Editing an antibody Fv against a Clostridium CarD-domain protein

The target is a CarD C-terminal domain-containing protein from Clostridium.

Target sequence, whose residues carry no prefix: MRKIISKGYMTSLINDMTNMETLWIDDEKTRNKQFKTMLKSGKCEDLIKLIFNKRYSKSISKKLNKADKEIIKEAERLLNEEFAVILNISPNEVNSYISSQIS

Starting Fv, numbered sequentially along the heavy (H:) and light (L:) chains: VH: QVQLQQSGPELVRPGVSVKISCKGSGYTFTKYAIHWVKQSHAKSLEWIGVFFTNIDDTNYNQKFKGRATMTVDKSSSTAYMELARLTSEDSAIYYCARGLTIRLLELTMAYWGQGTSVTVSS VL: DIVLTQSPASLAVSLGQRATISCRASESVDEDFFSWLNWFQQKPGQPPKLLISAGSKRASGVPARFIGSGSGTDFSLNIHPVEEDDTAMYFCQQIDNQPLTFGGGTKLEIK

Computed backbone of the complex, before any changes:
């Protein structure tokens, strides 16, 4: 189990979310390989970028396959669990907290 | 410094087409999405569509699909929007706009051209 | 299509007071960590200028007196204190679902 990031670092990630640039790979095999690598890293930056690929695919009207969706869903779970521990709140409250901090 | 320079005003008769240009400068043209927006005399804003220059793909508002055609010339960093079969209801100011970021906020129109007035008269 | 309803259609506010502009969406524009709702200012003869993105994040160079708030279907733009330069049209826009749509606009006048 890797170390949980500091609250200060979490705060910096939240403040920088709207400026993050994410990678979209159109080739399905290459994209899935990259997604697996990012999920295995477990870094919060990589988890956030995985989640934002869901948004990007919607923006360009491209479908994610089942494997991609499962990886992104796991990224969401892992990020919410880590932030919930840092904040001492329930994982299902993490998105509301993040939204309140972006303004 | 990001700038979008649009072509000049157009006065046209009903039934013809108009092609508006939008030249981007001060940024990497091929990385950012270009949107087209219509503003009618009632001041309402309507999204025409977006050209995703990084993947050479488009999404159109269904209201304009089949009449509006968005293209780009990457070598001149210029986007185009052609609107066919014009009627008086197409008389408006047409804007191009660039997305704020490459991917997450590419649909947030942060940088706007000066607008191109199109007048359709009989 | 997501319909955005702005109110009021116009308002006049005394210099230094608070202006509040409402935007109601026909369905939620929240996804993930963001409310996918933008605010624009448009002065006569000019293109729209982005004020607020993601529901509440001020664009670069926008004064702190512009505050976007709300979530789901109900959003507001507050301007406090209003200044002479704030006379303009204000539009909300959603980017959650395509087609992207704008509110009908609110005209703000400073007295």
């Amino acid at each position: 189990m890797r170390k949980i990031i500091s609250k200060g670092y979490m705060t910096s990630l939240i403040n920088d979310m709207t400026n993050m640039e994410t990678l979209w790979i159109d080739d399905e095999k290459t994209r899935n390989k990259q997604f697996k690598t990012m999920l295995k890293s477990g870094k919060c930056e990589d988890l956030i970028k995985l989640i934002f690929n869901k948004r990007y695919s919607k923006s360009i009207s491209k479908k994610l396959n089942k494997a991609d969706k499962e990886i992104i869903k796991e990224a969401e779970r892992l990020l919410n669990e880590e932030f919930a521990v840092i904040l001492n709140i329930s994982p299902n409250e993490v998105n509301s907290y993040i939204s309140s901090q972006i303004s | 410094q990001v700038q979008l320079q649009q072509s000049g005003p157009e006065l046209v008769r009903p039934g013809v087409s108009v092609k508006i240009s939008c030249k981007g400068s001060g940024y990497t043209f091929t990385k950012y999405a270009i949107h087209w927006v219509k503003q009618s005399h009632a001041k309402s804003l309507e999204w025409i569509g977006v050209f995703f220059t990084n993947i050479d793909d488009t999404n159109y508002n269904q209201k304009f699909k089949g009449r509006a055609t968005m293209t780009v010339d990457k070598s001149s960093s210029t986007a185009y929007m052609e609107l066919a079969r014009l009627t008086s209801e197409d008389s408006a100011i047409y804007y191009c706009a660039r997305g704020l970021t490459i991917r997450l906020l590419e649909l947030t129109m942060a940088y706007w051209g000066q607008g191109t007035s199109v007048t359709v008269s009989s | 299509d997501i319909v955005l309803t702005q109110s009021p259609a116009s308002l006049a506010v005394s210099l230094g007071q608070r202006a509040t502009i409402s935007c109601r969406a026909s369905e939620s524009v929240d996804e993930d960590f963001f409310s996918w709702l933008n605010w624009f200012q448009q002065k006569p003869g000019q293109p729209p200028k982005l004020l607020i993105s993601a529901g509440s994040k001020r664009a670069s160079g926008v004064p702190a007196r512009f505050i976007g708030s709300g979530s789901g279907t109900d959003f507001s733009l507050n301007i406090h204190p209003v200044e002479e330069d704030d006379t303009a049209m204000y539009f909300c826009q959603q980017i959650d679902n395509q087609p992207l749509t704008f509110g009908g606009g609110t005209k703000l006048e400073i007295k």

Every structure and every change in binding here is predicted, not measured.

Trial 1 introduces L:D96N/L:Q98Y into CDR-L3 of the starting design, the first template, and the predicted verdict is improved binding. L:N96 gives up the aspartate's salt bridges to R55 and K58 but still hydrogen-bonds to both, so a charge here appears dispensable. L:Y98 keeps the glutamine's hydrogen bond to the S59 backbone and also lays its ring against that residue, which may explain the gain. Both edits enter the template.

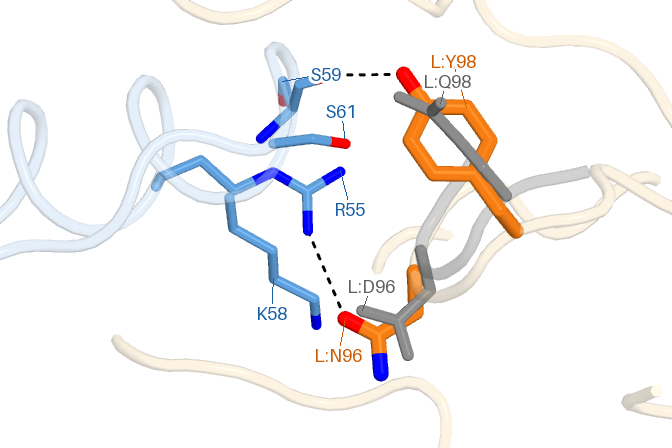
L:D96N/L:Q98Y near R55, K58, S59 and S61, with old side chains gray, new ones orange and target residues blue. In every panel, a dashed line is a polar contact in that particular model; only those that persist from model to model count as bonds in the text.

In trial 2, the L:S56W/L:Y98W variant is predicted to bind far less avidly than the template. In CDR-L2, L:W56 retains the serine's hydrogen bond to the I102 backbone and adds contact with I102 and S103. L:W98 still rests on S59 but, lacking the tyrosine hydroxyl, loses the hydrogen bond. That loss or the added bulk could be responsible. The template stands.

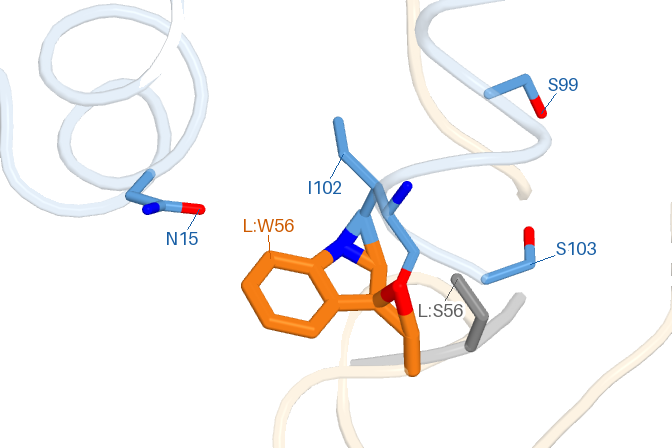
L:S56W beside N15, S99, I102 and S103.

Trial 3, H:E106Y/L:E31W/L:K57L, renders the binder much less sticky in the model. In CDR-L1, L:E31 forms salt bridges with R55 and K58, whereas tryptophan merely leans against them. H:Y106 in CDR-H3 touches Y56 as the glutamate does, and L:L57 in CDR-L2 trades S103 for T18 and I102. The lost charge pairing is the likeliest cost, and none of the edits is kept.

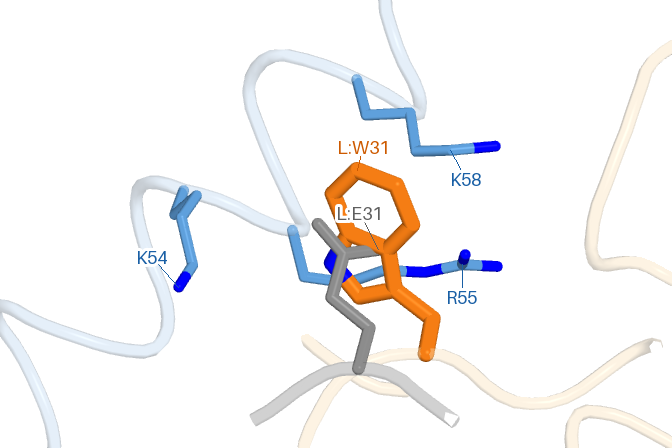
L:E31W beside K54, R55 and K58.

Trial 4 tests H:F52R/L:S56G, which is predicted to bind worse and is dropped. In CDR-H2, the ring of H:F52 covers S59 and I60. Arginine stays against I60 and hydrogen-bonds to the S59 backbone, but brings positive charge close to an already basic helix. L:G56 loses the hydrogen bond to I102, and H:N54 and H:E106 both let go of Y56, so the cost may be spread over several sites.

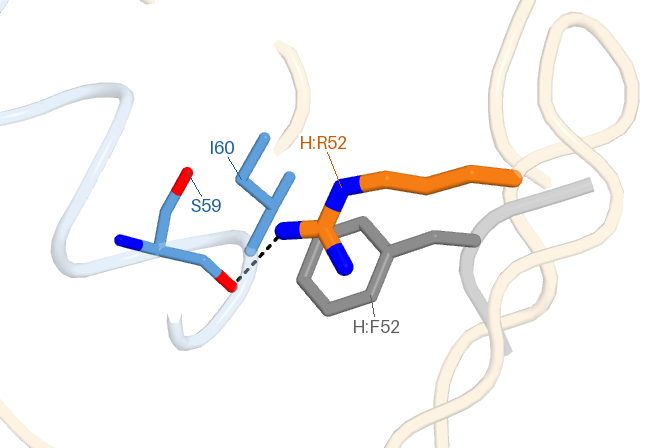
H:F52R beside S59 and I60.

Introducing H:L107M/L:N97D in trial 5 is expected to lower binding. Position H:107 in CDR-H3 only grazes the target with either side chain. In CDR-L3, L:N97 hydrogen-bonds to K58, and although an aspartate looks like a natural partner for lysine, it loses that bond and forms no salt bridge. The template is unchanged.

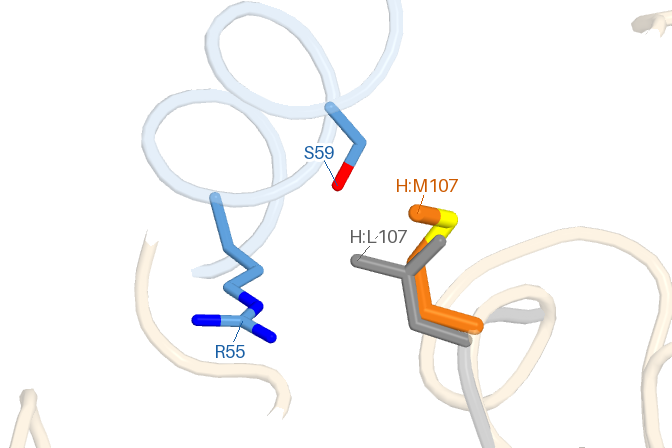
H:L107M beside R55 and S59.

In trial 6, the L:N97D/L:Y98G variant is computed to associate far less readily than the template. L:D97 now lies against K58, still without a hydrogen bond. Glycine removes both the ring contact and the hydrogen bond at S59, and H:N54 loses its bond to Y56. The larger fall than in trial 5 suggests that L:Y98 matters, and it stays.

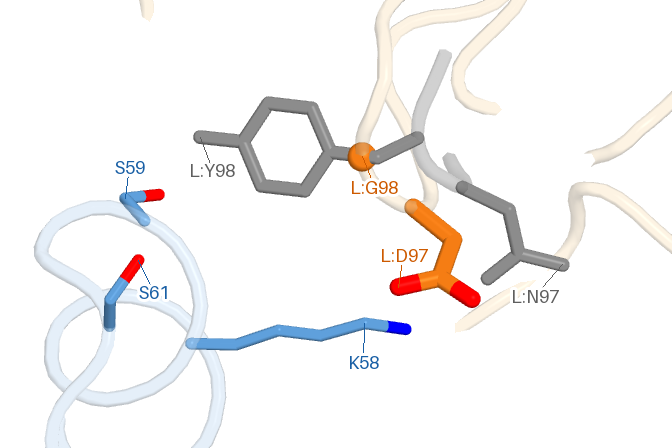
L:N97D/L:Y98G near K58, S59 and S61.

With L:F33P/L:S35D in CDR-L1, trial 7 returns a prediction of impaired binding. L:F33 sits in a largely hydrophobic pocket among target helices, lined by M17, I51, F52, L79, N95 and I98. Proline only brushes N95 and S99, and L:D35 loses the serine's faint contact with S99. Nearby, L:D32 loses its salt bridge to K54 and L:F34 leaves T18 and F52. New CDR-H3 contacts with T18 and S59 apparently cannot make up for the vacated pocket, and the pair is discarded.

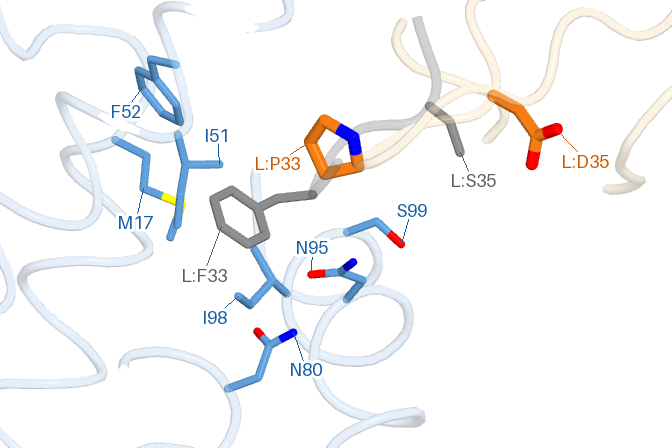
L:F33P/L:S35D near M17, I51, F52, N95, I98 and S99.

In trial 8, the H:L104Y/L:N96Y variant is predicted to bind less avidly than the template. In CDR-H3, H:Y104 keeps the leucine's contacts with F52 and R55 but not T18. L:Y96 hydrogen-bonds to R55 and K58 through its backbone alone, without the asparagine's side-chain bond to R55. Neither ring finds a new partner to justify its size, and neither is retained.

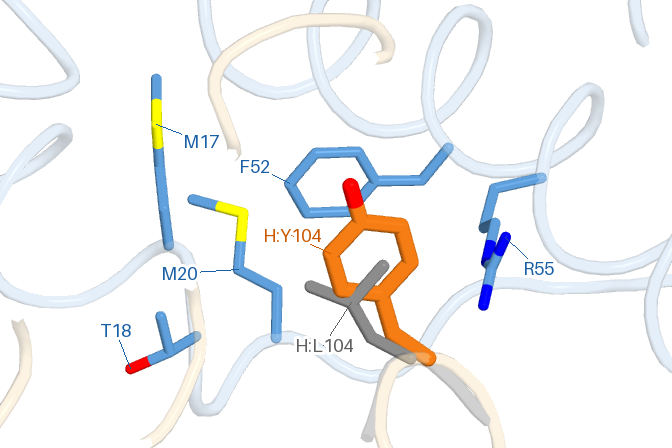
H:L104Y beside M17, T18, M20, F52 and R55.

Trial 9, H:D57Y/H:R103E/L:F33Y, makes the modelled binder stickier toward the target. In CDR-H2, an aspartate that hardly reaches I60 becomes a tyrosine that lies against I60 and S61 and hydrogen-bonds to S61. In CDR-H3, H:E103 keeps the arginine's contacts with Y56 and the T22 backbone, adding contact with E21 and a hydrogen bond to the T22 side chain. L:Y33 stays in the pocket, giving up M17 and F52 but gaining a hydrogen bond to N80. Any of these new bonds could outweigh the one H:N54 loses to Y56, and all three edits join the template.

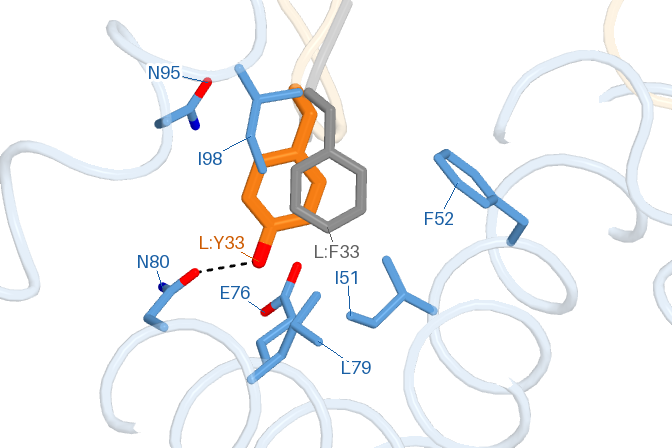
L:F33Y among I51, F52, E76, L79, N80, N95 and I98.

Trial 10 tests H:L105F/L:F34L, which is predicted to bind better and is kept. In CDR-H3, H:F105 rests on T18 as the leucine does. In CDR-L1, the smaller L:L34 holds F52 and I102 but releases M17 and T18. Around them, L:D32 gains I51, L:K57 gains T18 and L:N96 regains a backbone bond to R55, while H:E103 leaves E21 and H:L104 leaves T18. The loops may seat more comfortably, but the contacts alone do not explain the gain.

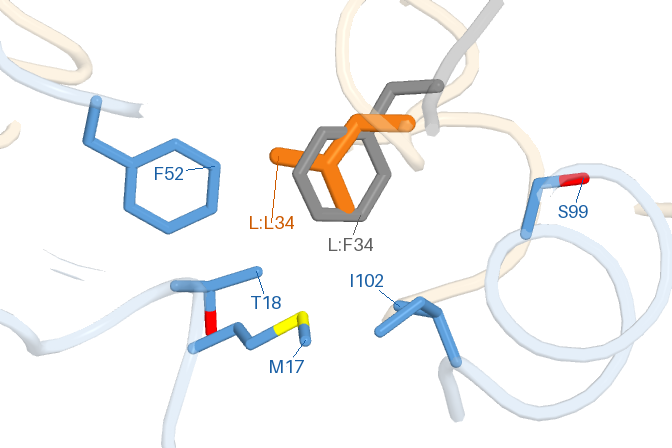
L:F34L beside M17, T18, F52, S99 and I102.

Introducing H:L104E/L:D32Y in trial 11 is expected to lower binding sharply. The complex cannot be modelled with confidence, so the new contacts are unknown. In the template, H:L104 lies against F52 and R55, while L:D32 in CDR-L1 touches I51 and pairs with K54, despite the like charge of nearby E76. Placing a charge against F52 or removing the partner of K54 could each be costly. The template stands.

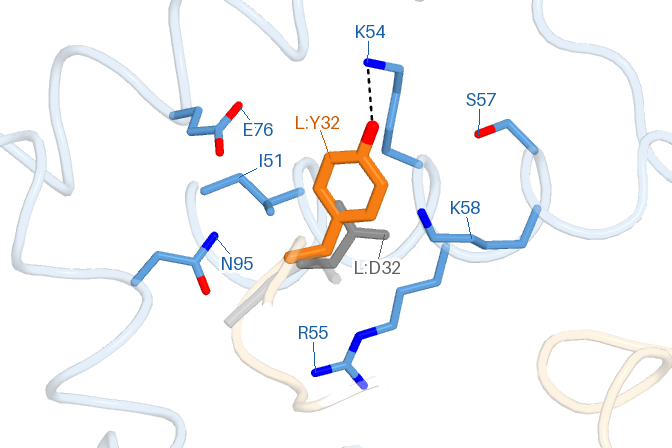
L:D32Y near I51, K54, R55, K58 and E76.

In trial 12, the H:T101R/L:S35T variant is computed to associate about as readily as the template. In CDR-H3, where threonine makes no lasting contact, H:R101 reaches N19 and hydrogen-bonds to it. L:T35 skims S99 just as serine does. A bond at the rim, made by a flexible side chain competing with water, may be worth little. Neither edit is carried forward.

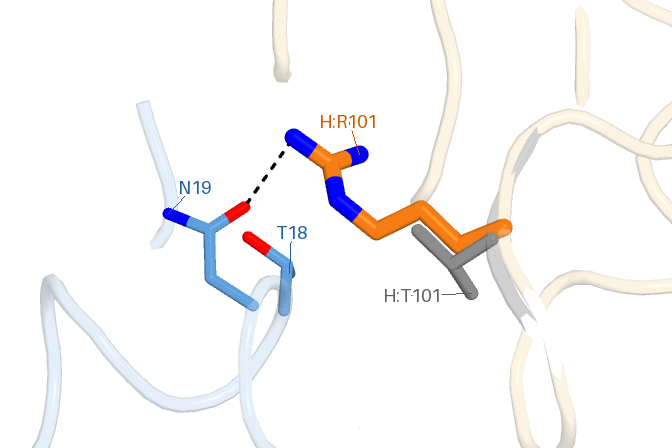
H:T101R beside T18 and N19.

With H:F105W/L:D32W, trial 13 returns a prediction of severely impaired binding. H:W105 spreads from T18 onto F52, R55 and Y56. L:W32 keeps I51 and replaces the repulsion at E76 with a hydrogen bond, but forfeits the K54 salt bridge. H:Y57 and H:L104 gain contacts, while H:E103 loses its bonds to the T22 side chain and L23 backbone. The extra bulk seems to displace polar contacts worth more than the new surface, and the pair is rejected.

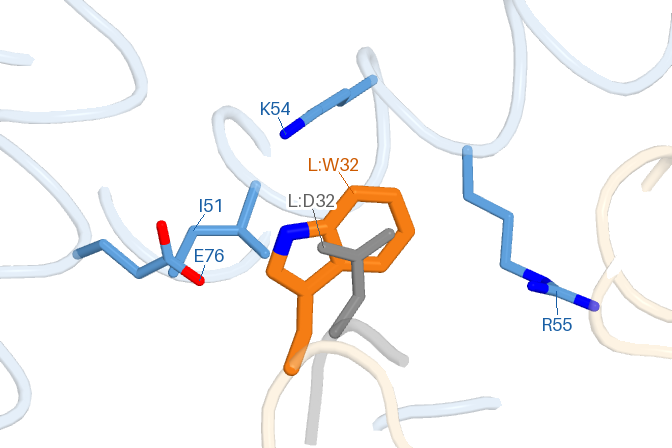
L:D32W beside I51, K54, R55 and E76.

In trial 14, the L:R58L/L:N96K/L:Y98V variant is predicted to bind less avidly than the template. Leucine at L:58 in CDR-L2 loses only a marginal contact with S103. L:K96 keeps the backbone bonds to R55 and K58 but loses the side-chain bond, and sets a positive charge beside both. L:V98 no longer holds S59. H:L107 picks up S59 and H:N59 bonds to S61, apparently without compensating, so the template stays.

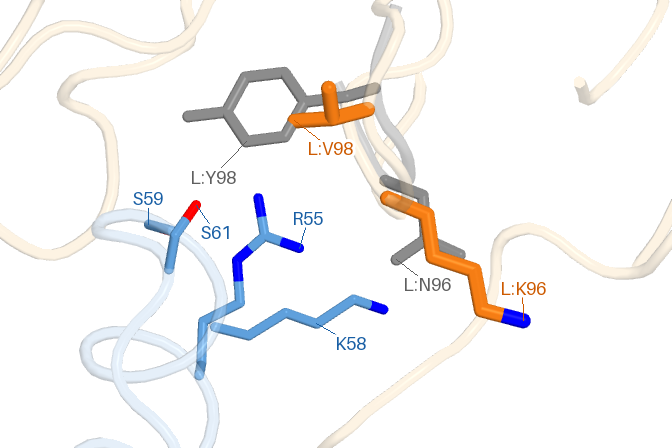
L:N96K/L:Y98V near R55, K58, S59 and S61.

Trial 15, L:Y33P/L:Y98R, leaves the modelled binder far less sticky. Proline touches F52, N95 and I98 but loses I51, L79, the hydrogen bond to N80 and the backbone bonds to N95 and S99. As in trial 7, L:D32 parts from K54, suggesting that proline disturbs the loop as well as underfilling the pocket. L:R98 abandons S59 for a hydrogen bond to S61. Neither edit is kept.

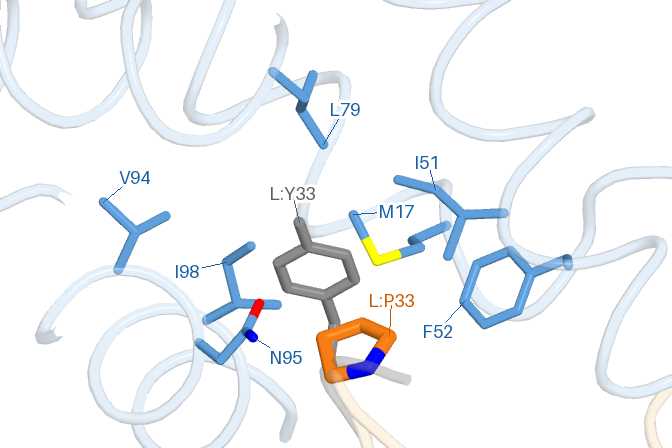
L:Y33P among M17, I51, F52, L79, N95 and I98.

Trial 16 tests L:L34P/L:K57R, which is predicted to bind much worse and is dropped. L:R57 keeps the lysine's contacts with T18 and S103 and adds I102. L:P34 keeps I102 but exchanges F52 for S99. Along CDR-L1, L:E31 loses its salt bridge to R55, L:D32 leaves I51 and L:Y33 leaves L79, which points to proline reshaping the loop.

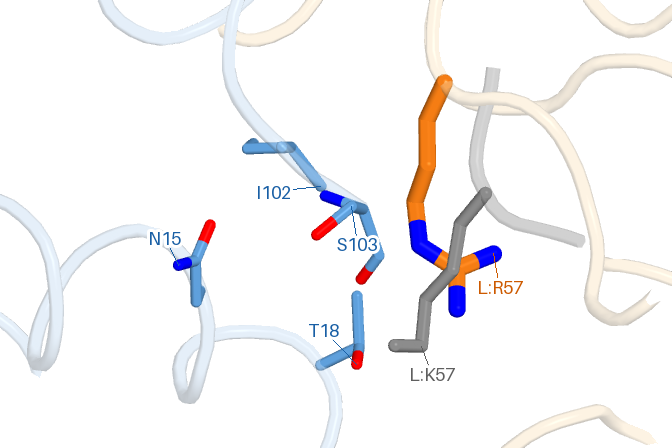
L:K57R beside N15, T18, I102 and S103.

Introducing L:D32N/L:Y33V/L:Y98R in trial 17 is expected to lower binding greatly. No reliable model of the complex emerges, so any explanation rests on what is removed: the charge that pairs with K54, the ring that fills the pocket and the tyrosine that holds S59. Their separate costs cannot be told apart, and the template stands.

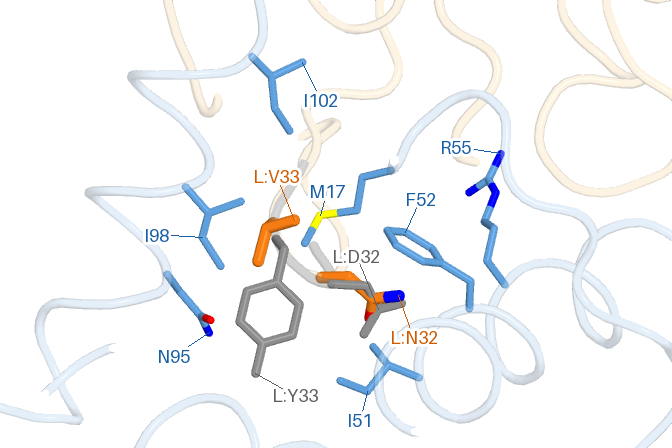
L:D32N/L:Y33V near M17, I51, F52, R55, N95 and I98.

The best design is the template from trial 10, carrying H:D57Y/H:R103E/H:L105F/L:F33Y/L:F34L/L:D96N/L:Q98Y. It is predicted to bind far better than the start, with a confidently modelled interface.

Final sequence: VH: QVQLQQSGPELVRPGVSVKISCKGSGYTFTKYAIHWVKQSHAKSLEWIGVFFTNIDYTNYNQKFKGRATMTVDKSSSTAYMELARLTSEDSAIYYCARGLTIELFELTMAYWGQGTSVTVSS VL: DIVLTQSPASLAVSLGQRATISCRASESVDEDYLSWLNWFQQKPGQPPKLLISAGSKRASGVPARFIGSGSGTDFSLNIHPVEEDDTAMYFCQQINNYPLTFGGGTKLEIK

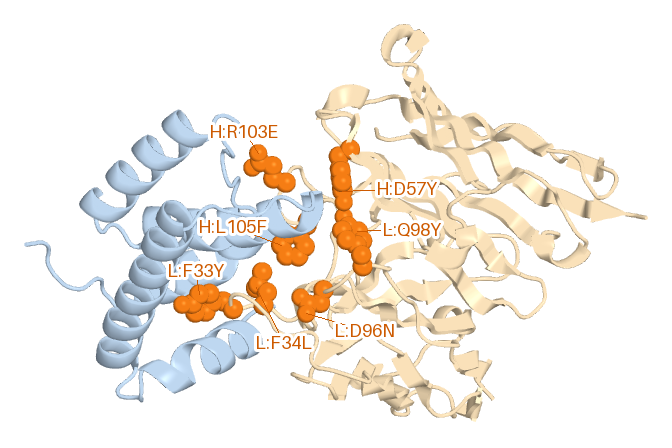
The final complex, with the target pale blue, the binder pale orange and side chains that differ from the start as orange spheres.

Because every trial combines edits, preferences at single positions are inferences. The predictions favor an aromatic ring at L:33 in the pocket around I51, L79 and I98, with tyrosine also reaching N80. They favor acids at L:31 and L:32 facing K54, R55 and K58, but neutral asparagines at L:96 and L:97 on the same basic helix. The S59 to S61 stretch suits aromatics, with phenylalanine at H:52 and hydrogen-bonding tyrosines at H:57 and L:98. Leucines at H:104 and L:34 cover target F52, phenylalanine at H:105 meets T18, glutamate at H:103 holds the loop at T22 and L23, and serine at L:56 bonds to the I102 backbone.

The predictions argue against proline at L:33 or L:34, replacing either acid at L:31 or L:32, and exchanging L:Y98 for a residue that loses the S59 hydrogen bond. Every tryptophan tried belongs to a variant with much weaker predicted binding, even where it adds contact. The favored designs gain surface while preserving the CDR-L1 salt bridges and the filled pocket.